Interviewer: The target is the ribosomal silencing factor RsfS from Chloroflexota.

Target sequence: MPGTLFSKYTWQDSPWSNIAINDIIWKEVTAFLEAEEIARLATELASEKQARDVAMLDVRALCSFADYFVICTGDTKRHIEAIWQGIGEVLKTKGVIPHHKEGTPDSGWMLGDFSSVIVHIFAPLERDYYQLDKLWDKATPVVRIQ

Starting binder sequence: MRRRRRSSFYFFLVFQQFVPDVQADDPELTEATAEELEEGIEEARERYRQVPPNSPEAYFLRRLIDQATELLERLRR

Predicted complex (target, then binder):
Amino acid sequence: MPGTLFSKYTWQDSPWSNIAINDIIWKEVTAFLEAEEIARLATELASEKQARDVAMLDVRALCSFADYFVICTGDTKRHIEAIWQGIGEVLKTKGVIPHHKEGTPDSGWMLGDFSSVIVHIFAPLERDYYQLDKLWDKATPVVRIQ
Amino acid sequence: MRRRRRSSFYFFLVFQQFVPDVQADDPELTEATAEELEEGIEEARERYRQVPPNSPEAYFLRRLIDQATELLERLRR
Repeated sequence: MPGTLFSKYTWQDSPWSNIAINDIIWKEVTAFLEAEEIARLATELASEKQARDVAMLDVRALCSFADYFVICTGDTKRHIEAIWQGIGEVLKTKGVIPHHKEGTPDSGWMLGDFSSVIVHIFAPLERDYYQLDKLWDKATPVVRIQ
Repeated sequence: MRRRRRSSFYFFLVFQQFVPDVQADDPELTEATAEELEEGIEEARERYRQVPPNSPEAYFLRRLIDQATELLERLRR
């Protein structure tokens, strides 16, 4: 089902030989990952960085500002930083940059706001203290990795 | 025991999800919805004063309050 700009406008009529127009179109296509794809990639990357208790939650029915939460645990401040950097670097290669970041590895909680996807990285004590999974226990778990 | 506190925060989230898609066909219904939203915003602000600053819940409450306030302004326009 074509629910995009391209369904309204055919490529046969575009003068794609214009390099500046092509650069603009390419940038928007490259930056247009679906929220589920971003969340699944962040989940996989967290797991590749050995994060524990990784959860991808579908919050579309409960949250007005995001579609998915990705929540995970890093064992140390250095581990939290490595998880965050691993996620951020790969997402950046796909044109996805957080527009807001909060917290620090030293505080035991980091948040990355990728608009439709919110990534939380906790230290173990802070994961237990805030109990974010319980706060959102009505959310549909999409992925859960111990 | 703890269900009441979770019910209040959960009620605010559910209330925002159940705010009707107002077509502005009934101004009395729109104002009743705005009054309920205003009460929810005040409850969220009170909760925000109680949670640790720079915490996941504080971040979430800020986002909800901002969006609910914007919705309230649209409903009363």

All structures and binding effects discussed here are computed, not observed.

What does the swap Q16E do in the binder's first helix?

Designer: Predicted binding is essentially unchanged. Neither version settles into a reliable pose, so there are no contacts to interpret. The starting design remains the current lead.

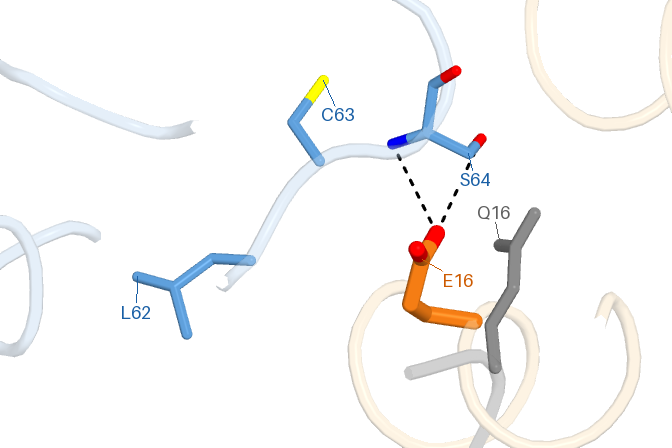
Q16E near target Leu62, Cys63 and Ser64, with the old side chain gray, the new one orange and target residues blue. Throughout, dashed lines are the polar contacts of just the one model drawn; the discussion ignores those that don't recur across predictions.

Interviewer: What about N54G, in a binder loop?

Designer: It is predicted to improve binding, and this mutant becomes the current lead. A pose emerges, with Gly54 just brushing target Glu102 and Gly103. Such light contact explains little, though glycine may let the loop bend more favorably.

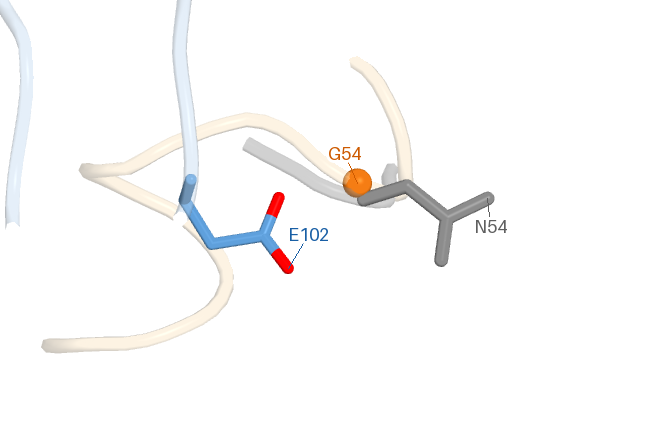
N54G near target Glu102, with the old binder overlaid on the new pose.

Interviewer: And F60M, in the third helix?

Designer: Predicted binding is improved, so the swap stays. Like the phenylalanine, Met60 rests against target Phe65, Phe69, Leu111 and His120, but it trades Trp136 for Trp109. A flexible side chain may fit this largely hydrophobic surface better than a rigid ring.

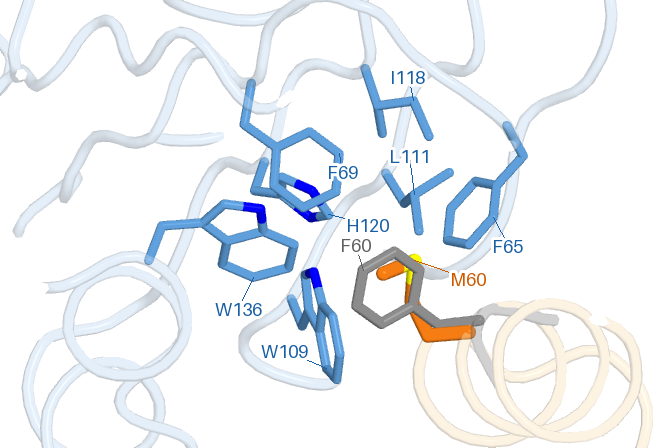
F60M among target Phe65, Phe69, Trp109, Leu111, Ile118, His120 and Trp136.

Interviewer: How does Q67K fare, further along that helix?

Designer: It is predicted to impair binding severely and is dropped. Binder Gln67 hydrogen-bonds to target Ser64 and the Leu62 backbone, and packs against Cys63. Lysine only grazes Ser64 and Phe65, while binder Phe9 loses target Leu135. An amide both donates and accepts hydrogen bonds, which probably suits this target loop better than lysine's donor-only tip.

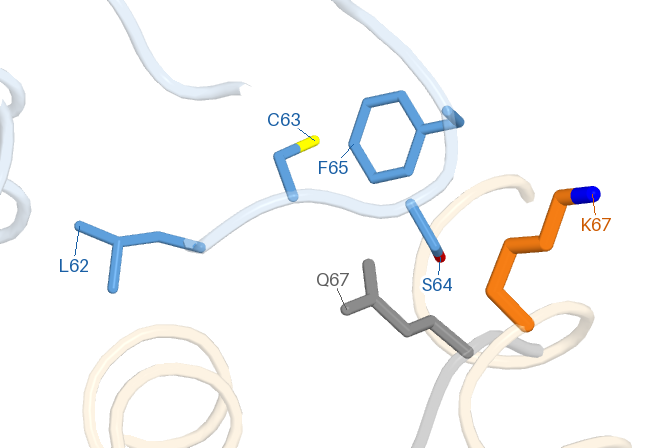
Q67K beside target Leu62, Cys63, Ser64 and Phe65.

Interviewer: What happens with L13M and Q16N together?

Designer: The pair is predicted to boost binding, and both enter the current lead. Binder Leu13 lies against target Leu135 and Trp136, whereas Met13 reaches Gln131, Lys134 and Leu135. Binder Gln16 hardly meets target Leu62, but Asn16 hydrogen-bonds to the Leu135 backbone. Binder Val19 and Leu64 also gain packing, while Met60 loses target Phe65. Neither swap can be credited separately.

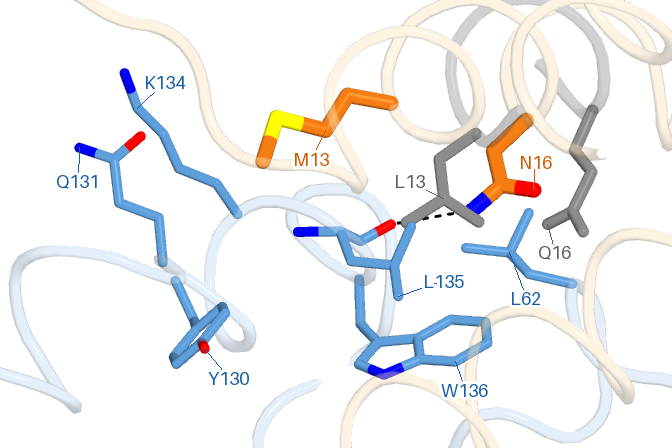
L13M and Q16N near target Leu62, Gln131, Lys134, Leu135 and Trp136, with the old binder overlaid on the new pose.

Interviewer: What about Q23R, in the first helix?

Designer: Predicted binding is sharply reduced, so Gln23 stays. It only skims target Ala61, whereas arginine packs against Ala66 and forms a salt bridge with Asp67. The pose shifts, taking binder Ser7 off target Tyr130 and binder Phe9 off target Trp109, while adding packing at Trp136. The contacts do not clearly explain the loss, but a new salt bridge evidently guarantees nothing.

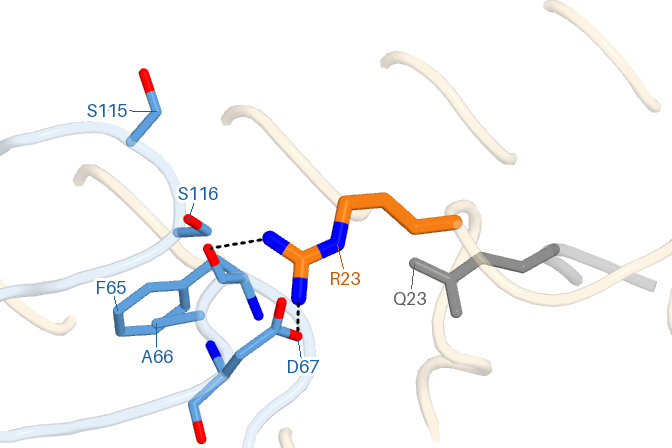
Q23R near target Phe65, Ala66, Asp67, Ser115 and Ser116, with the old binder overlaid on the new pose.

Interviewer: And Q23R combined with L64A, in the third helix?

Designer: This mutant is predicted to diminish binding greatly, and neither swap is kept. Binder Arg23 finds no lasting partner. Binder Leu64 packs against target Phe65 and Leu135, but alanine scarcely reaches Phe65, and the pose moves. This pairing cannot apportion the blame.

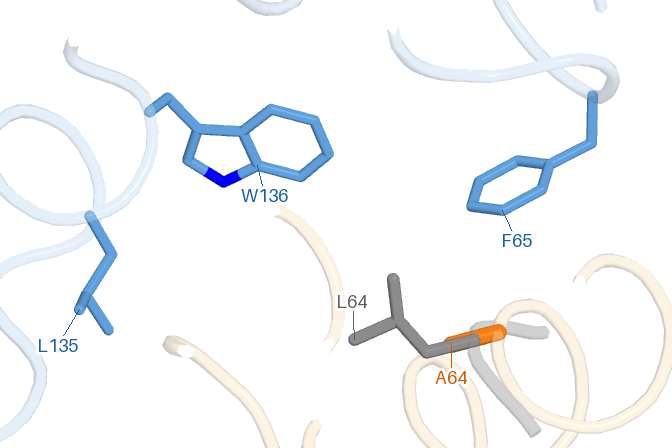
L64A near target Phe65, Leu135 and Trp136.

Interviewer: What does D66E do, also in the third helix?

Designer: It is predicted to impair binding heavily and is discarded. Binder Asp66 has no stable target contact, yet with glutamate the complex has no reliable pose. The contacts leave this unexplained.

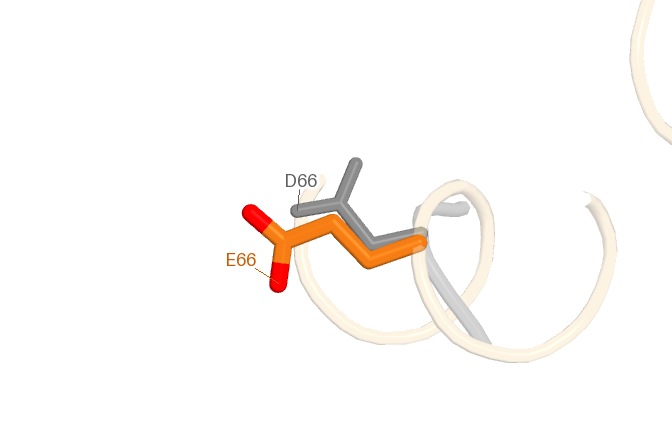
D66E, with the mutant overlaid on the earlier pose and no target residue close enough to draw.

Interviewer: How about F9H, in the first helix?

Designer: Predicted binding is reduced, so Phe9 stays. It nestles against target Trp109, Tyr130 and Leu132, while histidine holds no steady contact. Binder Ser7 also loses target Tyr130, although binder Phe12 and Phe15 gain packing. The smaller, more polar ring probably suits this hydrophobic patch less well.

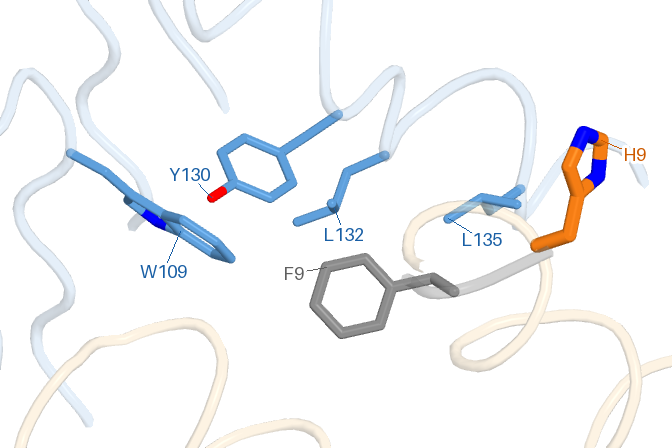
F9H near target Trp109, Tyr130, Leu132 and Leu135.

Interviewer: And L64A alone?

Designer: It is predicted to diminish binding markedly, even without Q23R, and is set aside. Again alanine loses target Leu135, hardly reaches Phe65, and the pose shifts. Leucine seems to supply the bulk that spans those residues.

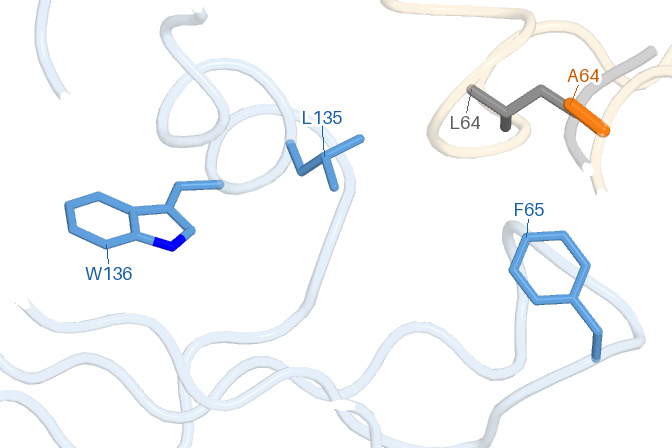
L64A beside target Phe65, Leu135 and Trp136.

Interviewer: What about L64K?

Designer: Predicted binding is greatly reduced, so Leu64 remains. Lysine keeps target Phe65 and hydrogen-bonds to the Leu62 backbone, but it too loses Leu135 and shifts the pose. Taken with alanine, this suggests the position needs hydrophobic bulk, which length alone cannot replace.

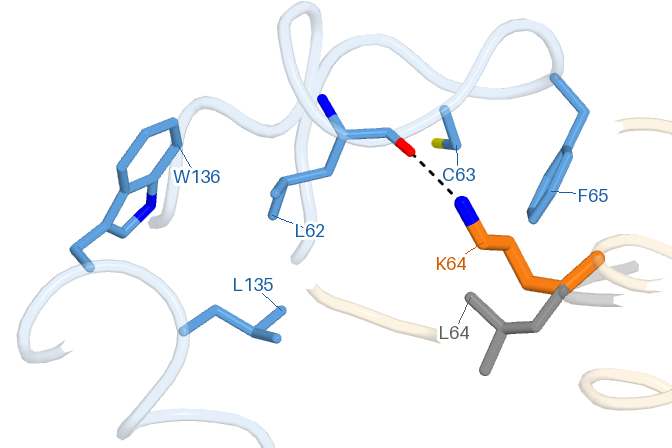
L64K near target Leu62, Cys63, Phe65, Leu135 and Trp136.

Interviewer: How does N16E fare?

Designer: It is predicted to impair binding and is not kept. Binder Asn16's hydrogen bond to the target Leu135 backbone gives way to packing against Lys138, and binder Val19 loses target Leu62. Charged glutamate cannot donate a hydrogen bond to a backbone carbonyl, which may be the cost.

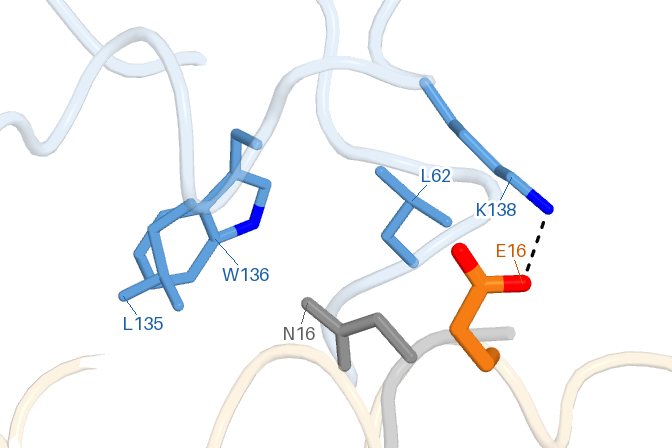
N16E near target Leu62, Leu135, Trp136 and Lys138.

Interviewer: And P20V, in the first helix?

Designer: Predicted binding is improved, making this mutant the current lead. Binder Pro20 has no lasting contact, whereas valine packs against target Cys63 and Ser64. Removing proline may also make the helix more regular. The pose shifts: binder Phe12 gains target Phe65 and Trp136, and binder Met13 gains Trp136. Binder Ser7 and Phe9 lose target Tyr130 and Trp109 respectively, just as with Q23R, so those contacts appear dispensable.

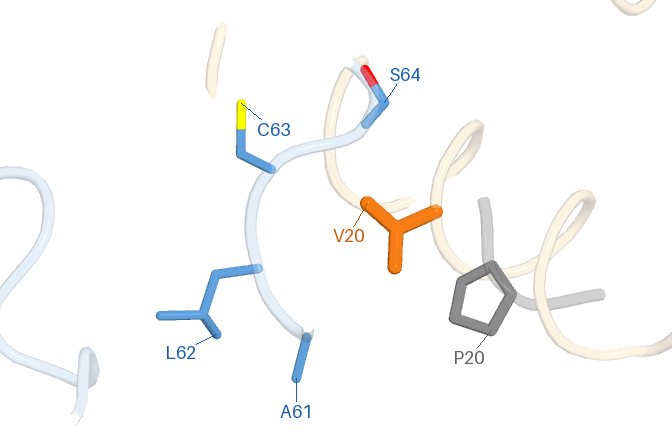
P20V near target Ala61, Leu62, Cys63 and Ser64, with the old binder overlaid on the new pose.

Interviewer: What does reverting with M13L do?

Designer: It is predicted to diminish binding, so Met13 stays. Both side chains lie against target Leu135 and Trp136, so the contacts do not explain the difference. Unbranched methionine may simply fit more closely.

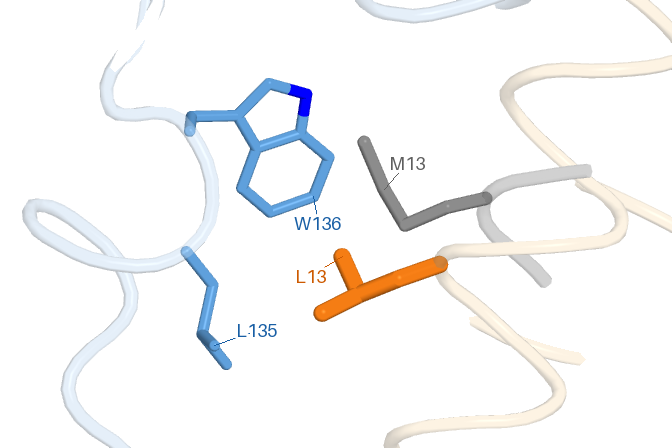
M13L against target Leu135 and Trp136.

Interviewer: What about N16E in the current lead's new pose?

Designer: Predicted binding is steeply reduced, and Asn16 is retained. It now hydrogen-bonds to target Ser64 and to the backbone of Leu62 and Ser64. Glutamate keeps the Ser64 bonds and packs against Cys63, but loses the Leu62 bond. Again a short, neutral hydrogen-bond donor seems preferable.

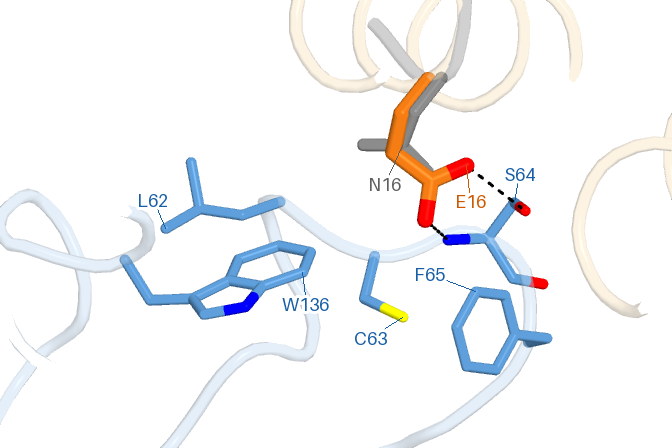
N16E near target Leu62, Cys63, Ser64, Phe65 and Trp136.

Interviewer: And Y59M, in the third helix?

Designer: It is predicted to impair binding substantially, so Tyr59 stays. Tyrosine covers target His100, Trp109, Leu111, Asp113 and Ile118 on the strands, and hydrogen-bonds to Asp113. Methionine picks up Glu102 but loses His100, Trp109 and that bond. Binder Gly54 and Pro56 gain target Gly103, while binder Pro56 and Glu57 lose target Tyr130. Both the ring and its hydroxyl probably matter.

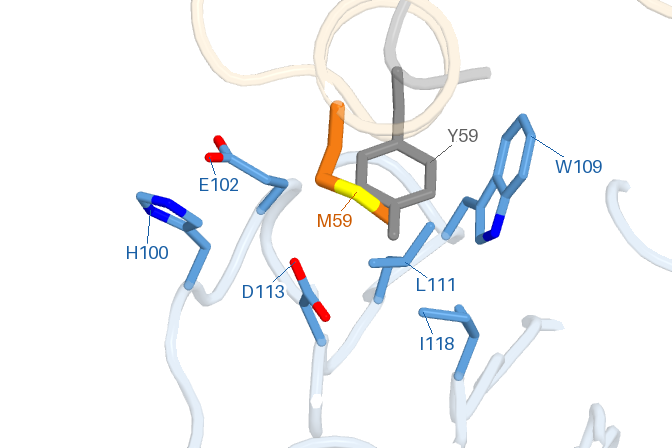
Y59M over target His100, Glu102, Trp109, Leu111, Asp113 and Ile118.

Interviewer: Which design is best overall?

Designer: The one carrying L13M, Q16N, P20V, N54G and F60M. Its predicted binding is far better than the starting design's, and its modelled interface is confident.

Its sequence: MRRRRRSSFYFFMVFNQFVVDVQADDPELTEATAEELEEGIEEARERYRQVPPGSPEAYMLRRLIDQATELLERLRR

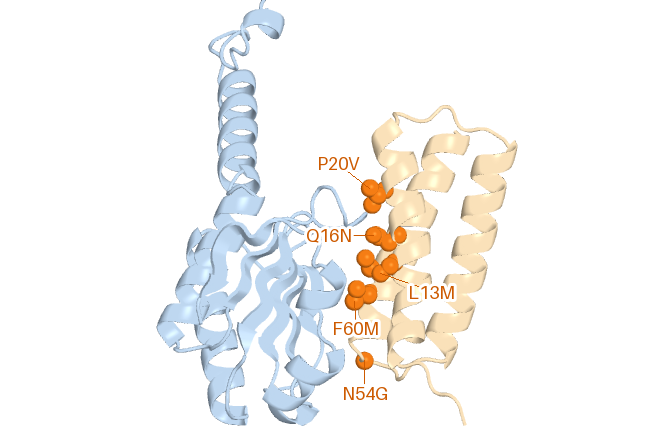
The final complex, with the target pale blue, the binder pale orange and side chains that differ from the start as orange spheres.

Interviewer: What does this target want from a binder?

Designer: The predictions favor hydrophobic packing bordered by well-placed hydrogen bonds. Binder Phe9, Phe12, Met13 and Met60 together cover target Phe65, Leu132, Leu135 and Trp136, with methionine preferred at 13 and 60. The target strands suit a tyrosine at binder position 59, bonded to target Asp113, which also forms a salt bridge with binder Arg63. The target loop around Ser64 suits neutral amides at binder positions 16, 23 and 67, plus valine at 20. Glycine is favored at binder position 54 and leucine at 64.

The predictions argue against putting glutamate at binder position 16, arginine at 23 or lysine at 64 or 67, and against shrinking Leu64 or replacing the rings of Phe9 and Tyr59. Even lengthening binder Asp66, which has no steady contact where tested, is disfavored.